The target is human ubiquitin thioesterase OTUB2.

Target sequence: MSETSFNLISEKCDILSILRDHPENRIYRRKIEELSKRFTAIRKTKGDGNCFYRALGYSYLESLLGKSREIFKFKERVLQTPNDLLAAGFEEHKFRNFFNAFYSVVELVEKDGSVSSLLKVFNDQSASDHIVQFLRLLTSAFIRNRADFFRHFIDEEMDIKDFCTHEVEPMATECDHIQITALSQALSIALQVEYVDEMDTALNHHVFPEAATPSVYLLYKTSHYNILYAADKH

Starting minibinder sequence: MSSELQRLIDKADRYFKENAPLAALRELLREVMDLPVGPGDQAAKDAAIEFLQMIIDMQALRQLKRAHGQ

The two are predicted to dock like this:
Amino acid sequence: MSETSFNLISEKCDILSILRDHPENRIYRRKIEELSKRFTAIRKTKGDGNCFYRALGYSYLESLLGKSREIFKFKERVLQTPNDLLAAGFEEHKFRNFFNAFYSVVELVEKDGSVSSLLKVFNDQSASDHIVQFLRLLTSAFIRNRADFFRHFIDEEMDIKDFCTHEVEPMATECDHIQITALSQALSIALQVEYVDEMDTALNHHVFPEAATPSVYLLYKTSHYNILYAADKH
Amino acid sequence: MSSELQRLIDKADRYFKENAPLAALRELLREVMDLPVGPGDQAAKDAAIEFLQMIIDMQALRQLKRAHGQ
């Protein structure tokens, strides 16, 4: 389509292109130059409060392209997610359209196998937002089904149901480490987050889950997640 | 279940309750991952790994935020 939008997830750009986001900032320049030794490219995501979910969903599905065995395994996991949603108290008729949107894009990955088609779906506002909403509901279900565990790490007096209702399920609510951990485990997606801030510190990263081999690489900078591409994944 | 796997599972539960340091949690994860088990114990081993991974993920990010003044 000649008018394909890249408003939600951008075309792939050289990693050093992001130097222009921080003109004359010595710390960001050093850290971005260090990143460029391990990563060749980046895709930017729209800063609408959904960027973690959209970035993870796109990047993971992109990593599956052409991998028939891995796609089959992932489809099997996705088909069980309605059970997780039901166990958490979500009603099937309320999550049906979001589940269908997510499953449909997984089938697109299997049948079409192209980056172009996948990127088009994630840049279609309606389809992309339905996928994000599904991922938010699944994240919420994971946390709700394991409330005692997560309460240990949040404020002991915080109501897990209120946290999920106000900080996970609504569109445009941003992620913290809780949502990342939950969604990574819920879909068995291994991801690496590279942390870049303005402090004069070493470049840091973490792999979710610990000790896993990542399928997805994200850059966390200025309270925002963008997608990284490793120089060599061997 | 083998006694060694049961010992490591009990240790993981204790480490969770006691808020054990990240280095201890990582060492325990390695021990569980490296422990050979029979097919009847594989599900319990996998669950212990997932439990420790979740604890470590939550603690590692907390430490990262403190190092960066958050």

Every structure and every verdict on binding here comes from computation, not from experiment.

Problem: Binder H68, on helix 3, hydrogen-bonds to target D197 and N204 and touches T201. If I introduce H68→R, does predicted binding go down?

Solution: No, it is predicted to rise slightly, and this variant becomes the running best. R68 trades those contacts for a salt bridge with target D197, whose negative charge probably favors arginine.

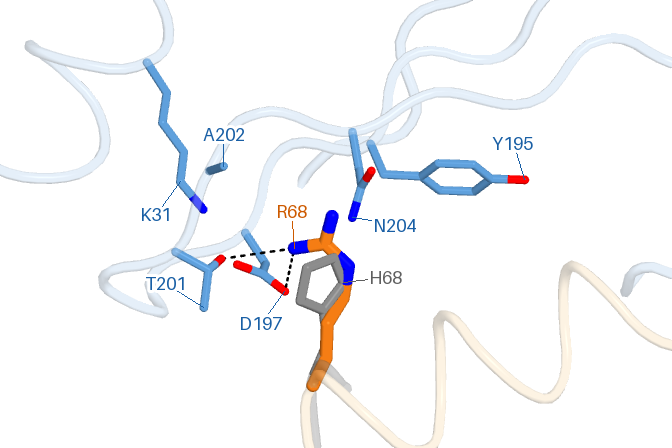
H68→R, with the old side chain gray, the new one orange and target residues, including D197, T201 and N204, blue. The close-ups each come from a single predicted structure, whose polar contacts are dashed; the text counts only contacts that most of the models share.

Problem: Binder M58 nestles among target F150, F153, H177, I178 and T181, while R62 touches F153 and hydrogen-bonds to its backbone. How should M58→Q + R62→F bind compared with the running best?

Solution: More weakly, by prediction. F62 still touches target F153, and Q58 hydrogen-bonds to T181 and the H177 backbone but leaves F150. Burying a polar amide may be costly, though either replacement could be responsible.

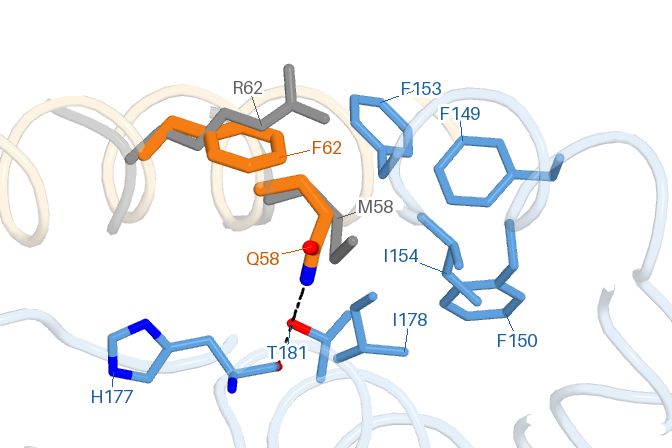
M58→Q + R62→F near target F150, F153, H177 and T181.

Problem: Binder D57, next to M58 and its largely nonpolar pocket, touches target T181, F208 and P209 and hydrogen-bonds to H206 and the E210 backbone. Does D57→Y + M58→I raise predicted binding?

Solution: It doesn't; predicted binding falls sharply. The complex cannot be modelled reliably, so no contacts explain the loss. Tyrosine may be too bulky for the aspartate's site, but the replacements are not separated.

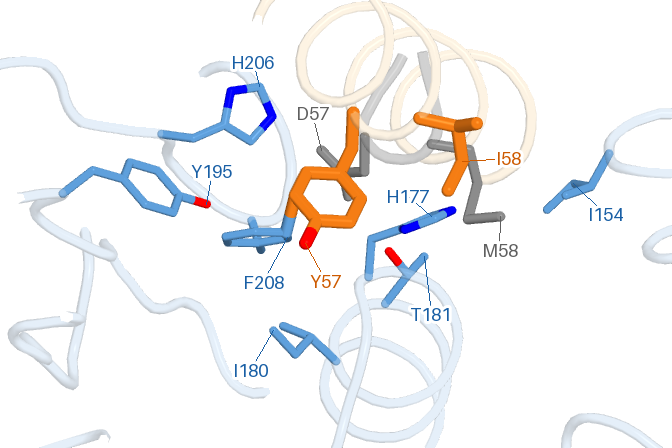
D57→Y + M58→I with target H177, T181, H206 and F208.

Problem: Binder I56 rests against target E210. Would I56→T make a stronger or a weaker candidate?

Solution: Neither; the predictions look equivalent. T56 keeps that contact, suggesting that a large hydrophobic side chain is unnecessary here.

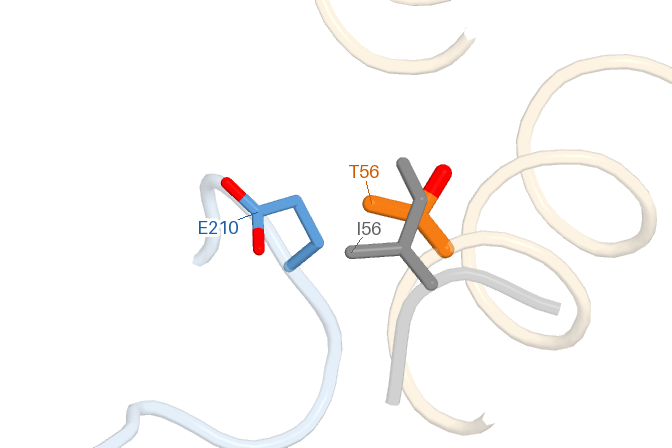
I56→T beside target E210.

Problem: Binder Q53 touches target P209 and E210 and hydrogen-bonds to the E210 backbone, while R68 pairs with target D197. Would you expect Q53→T + R68→N to help engagement?

Solution: No, it is predicted to hinder it. T53 only touches target E210, and N68 offers D197 a hydrogen bond in place of the salt bridge. Shorter reach and lost charge may both contribute.

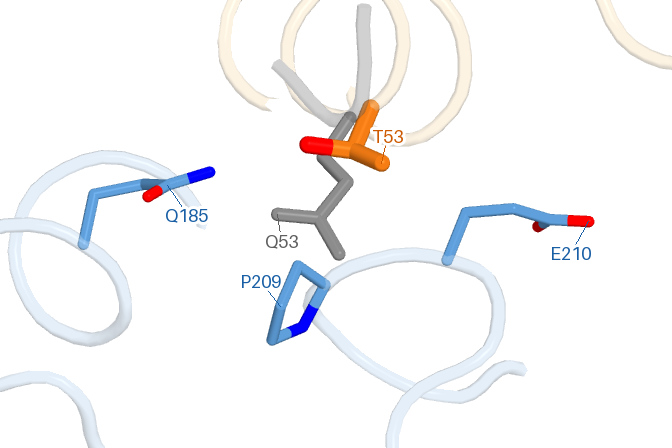
Q53→T near target Q185, P209 and E210.

Problem: Binder N19, in a loop, hydrogen-bonds to target H152. If I introduce N19→H, does binding go down?

Solution: No, it holds steady in the prediction. H19 leans against target H152, and that packing may offset the missing hydrogen bond.

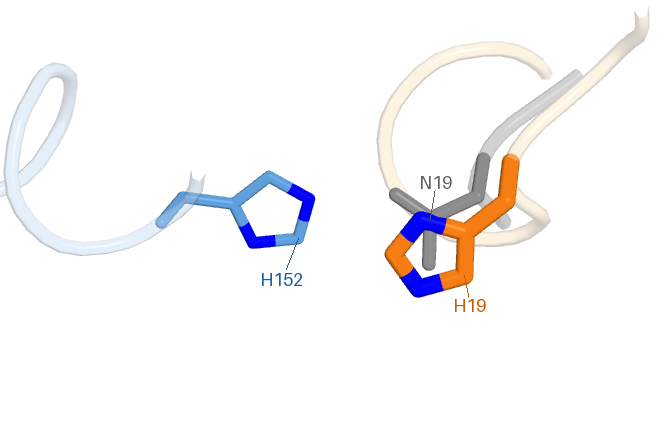
N19→H beside target H152.

Problem: Binder R62 lies against target F153 and hydrogen-bonds to its backbone. How does R62→I compare with the running best?

Solution: It is predicted to bind about equally well. I62 keeps the packing without the hydrogen bond, which hints that Q58 is the main liability in round 2.

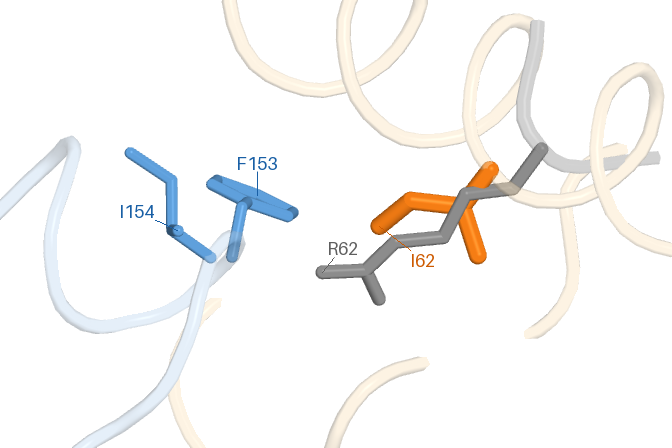
R62→I near target F153 and I154.

Problem: Binder I55 contacts target F149 and F153, and L64 contacts target Y195. Does I55→M + L64→W raise binding?

Solution: It doesn't; computed binding is flat. M55 retains both phenylalanines, while W64 shifts to target H177, plausibly exchanging one packing contact for another of similar worth.

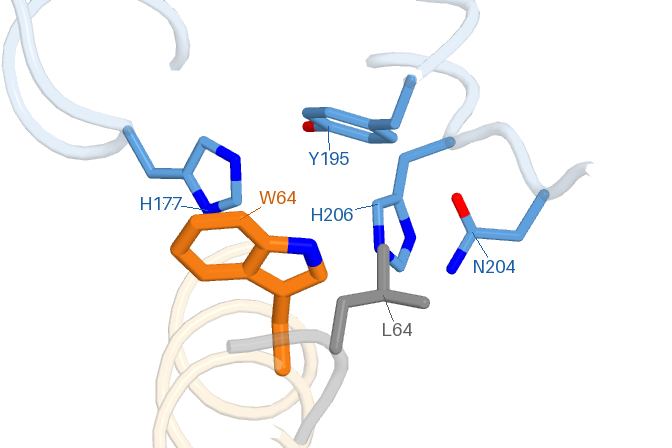
L64→W near target H177, Y195 and H206.

Problem: Binder R26, on helix 2, forms a salt bridge with target E210, and L64 meets target Y195. Would R26→K + L64→H be a stronger or a weaker candidate?

Solution: Neither, as modelled. K26 hardly reaches target E210, while H64 touches both H177 and Y195. The salt bridge may be dispensable, or the two effects may cancel.

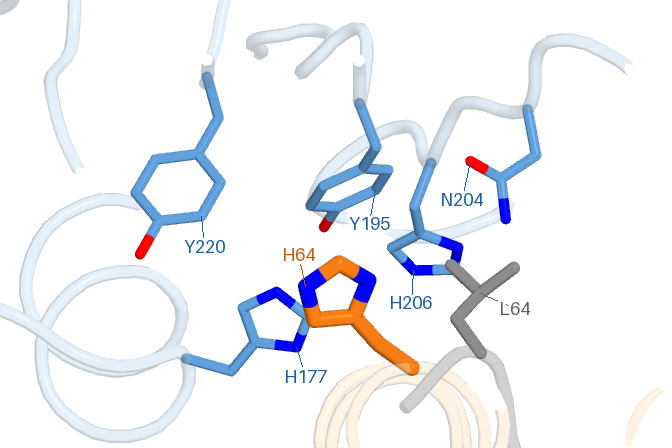
L64→H near target H177, Y195 and Y220.

Problem: Binder Q53 lies along target P209 and E210, hydrogen-bonding to the latter's backbone. Would you expect Q53→H to help?

Solution: No, it is expected to hinder engagement. H53 retains only target P209, and binder L29 and M33 lose their contacts with target E210 and A211. Glutamine's length and flexibility probably suit this target loop better.

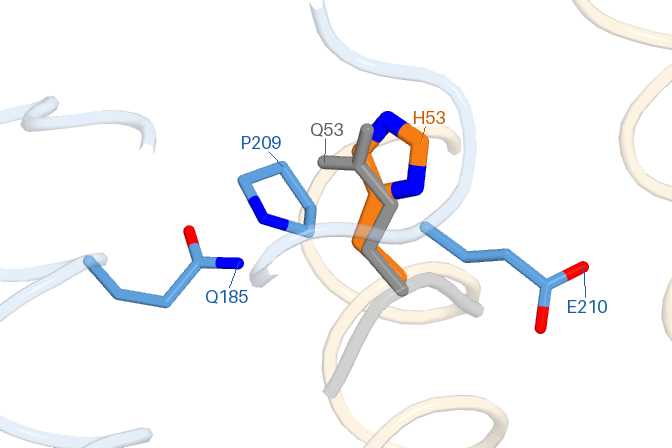
Q53→H near target Q185, P209 and E210.

Problem: Binder E50 touches target Q185, and M58 fills the pocket around target F150, F153 and I178. If I introduce E50→L + M58→V, does binding go down?

Solution: No, modelled binding holds steady. L50 only grazes target Q185, and V58 keeps F153, H177 and T181 while losing F150 and I178. The pocket seems to tolerate a smaller nonpolar occupant.

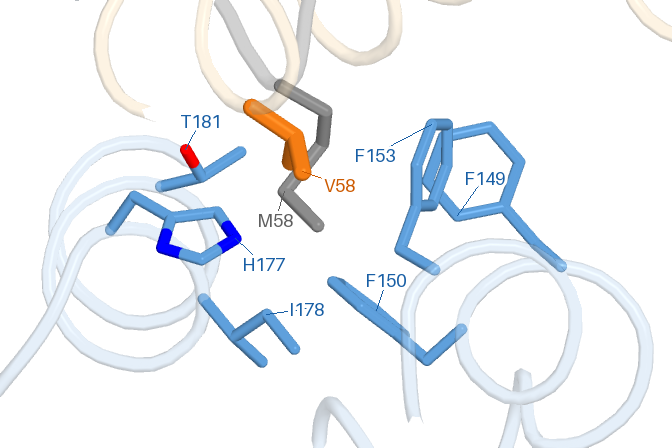
M58→V among target F150, F153, H177, I178 and T181.

Problem: Binder I56 contacts target E210, and M58 sits between target F150, F153, H177, I178 and T181. How should I56→H + M58→H bind compared with the running best?

Solution: Far more weakly, by prediction. H56 still touches target E210. H58 hydrogen-bonds to target H177 and the F153 backbone but loses F150, I178 and T181. A polar ring probably fits this pocket poorly, although H56 may share the blame.

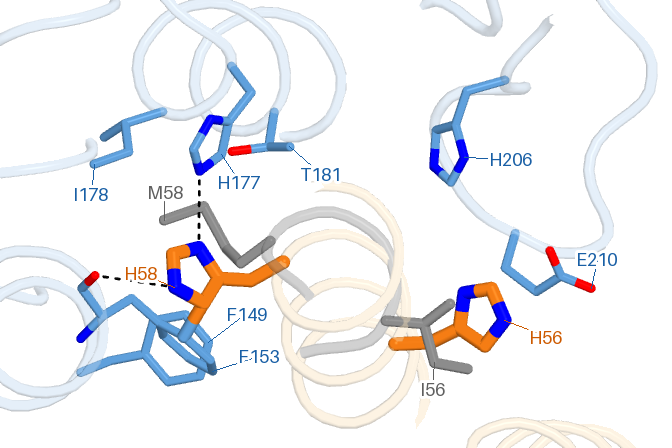
I56→H + M58→H near target F153, H177, I178 and E210.

Problem: Binder F16, on helix 1, lies against target F149, H152 and F153, with a backbone hydrogen bond to H152, which binder N19 also bonds. Does F16→H + N19→H raise binding?

Solution: It doesn't; it lowers predicted binding. H16 loses target F149 and the hydrogen bond, and H19 makes no lasting contact. Since N19→H alone is neutral, losing the hydrophobic phenyl ring is the likelier cause.

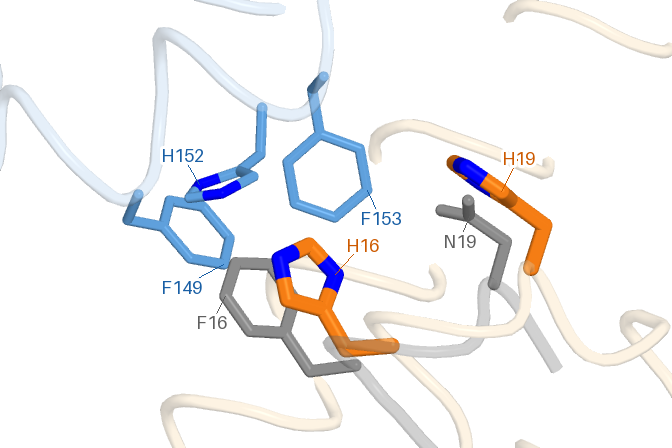
F16→H + N19→H near target F149, H152 and F153.

Problem: Binder E50 rests on target Q185. Would E50→H give a stronger or a weaker candidate?

Solution: Neither; it is computed to be equivalent. H50 scarcely meets target Q185, much like leucine before it, so this contact probably matters little.

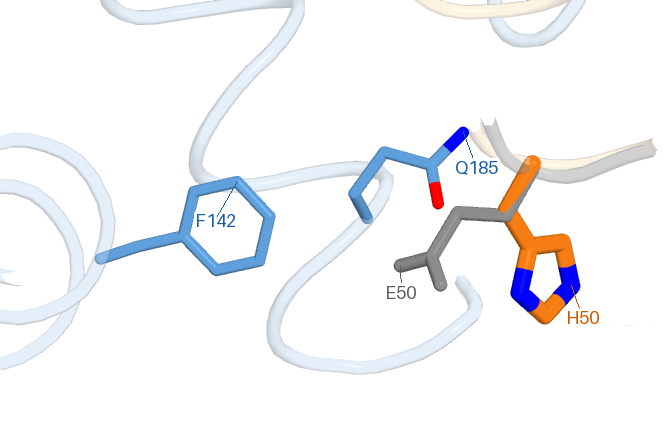
E50→H near target F142 and Q185.

Problem: Binder R26 pairs with target E210, and L61 touches target H177 and Y195. Would you expect R26→N + L61→T to help?

Solution: No, predicted engagement seems unaffected. T61 contacts target H177, H206 and F208, while N26 all but leaves E210. Binder Q53 switches its hydrogen bond to target Q185, and E50 gains a salt bridge with target R146, perhaps balancing the losses.

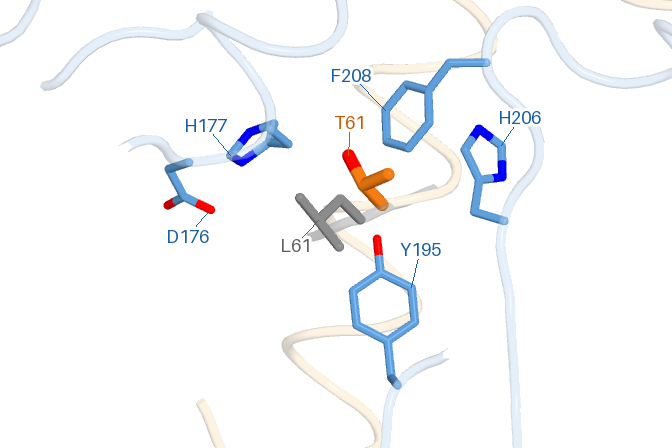
L61→T near target H177, Y195, H206 and F208.

Problem: Binder I56 touches target E210, and M58 occupies the pocket lined by target F150, F153 and I178. If I introduce I56→A + M58→L, does binding go down?

Solution: No, predicted binding rises slightly, and both replacements join R68 in the running best. A56 still reaches target E210, and L58 contacts F149, F153, H177, I178 and T181. Leucine plausibly suits this greasy pocket, though neither replacement is tested alone.

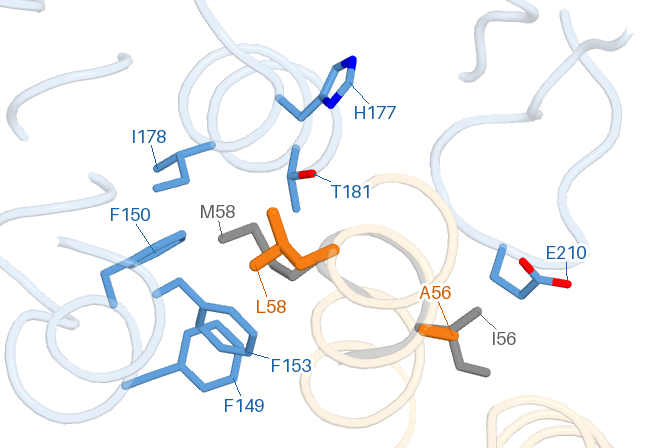
I56→A + M58→L near target F149, F153, I178 and E210.

Problem: Binder F51 leans on target F149. How does F51→Y compare with the running best?

Solution: It is predicted to bind much the same. Y51 keeps the contact, so the added hydroxyl appears to make little difference.

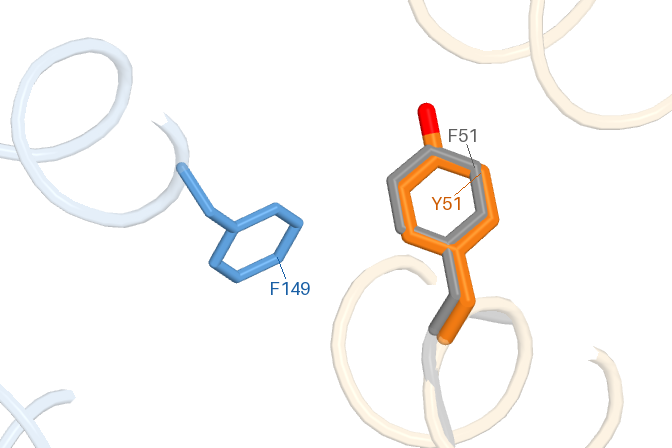
F51→Y beside target F149.

Problem: Binder L61 now touches target H177, Y195 and F208, and L64 touches target Y195. Does L61→G + L64→Y raise binding?

Solution: It does in the prediction, and both replacements are carried forward. G61 barely brushes target H177, while Y64 spans Y195 and Y220. The aromatic ring may pack better against these tyrosines, with glycine perhaps making room, but their separate contributions are unknown.

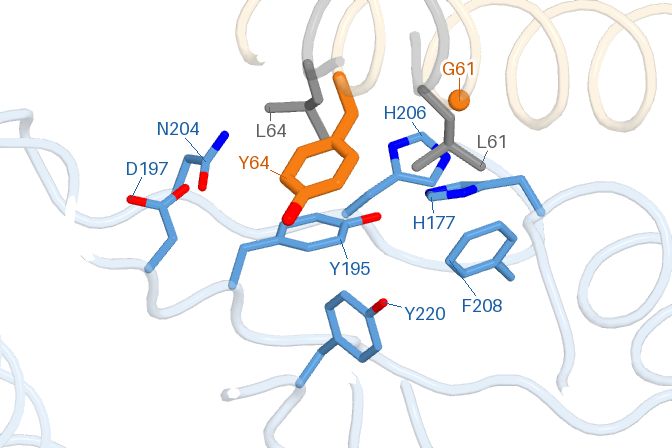
L61→G + L64→Y near target H177, Y195, F208 and Y220.

The best design overall carries I56→A + M58→L + L61→G + L64→Y + H68→R. Its interface is modelled with confidence, and it is predicted to bind far better than the start.

Final sequence: MSSELQRLIDKADRYFKENAPLAALRELLREVMDLPVGPGDQAAKDAAIEFLQMIADLQAGRQYKRARGQ

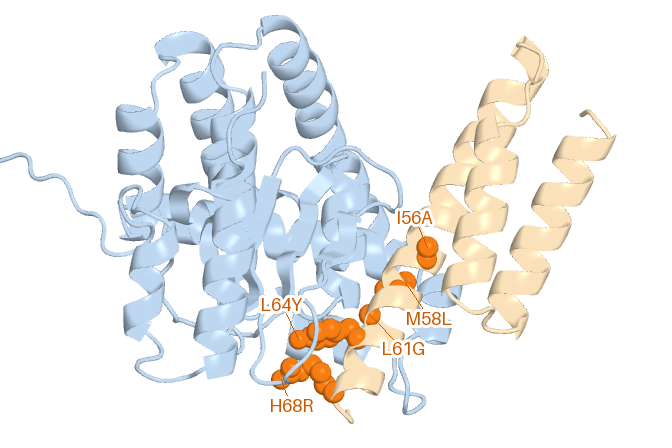
The whole final complex, with the target pale blue, the binder pale orange and side chains that differ from the start as orange spheres.

The predictions favor a hydrophobic binder face, formed by F16 and helix 3 residues F51, M54, I55 and L58, against the target patch of F142, F149, F150, F153 and I178. At binder position 58, leucine, methionine and valine all appear acceptable, whereas the variants carrying glutamine or histidine fare worse. Isoleucine appears there only alongside D57→Y and cannot be judged separately.

Around this core, they favor binder Q53 and D57 hydrogen-bonding to the target E210 backbone, with D57 also bonding to H206. Positive charges at binder positions 65 and 68 complement target D176 and D197, and tyrosine at 64, paired with glycine at 61, reaches target Y195 and Y220. Binder positions 19, 26, 50, 56 and 62 seem more forgiving. The predictions argue against polar residues at 16 and 58, histidine or threonine at 53 and, more tentatively, a bulky ring at 57.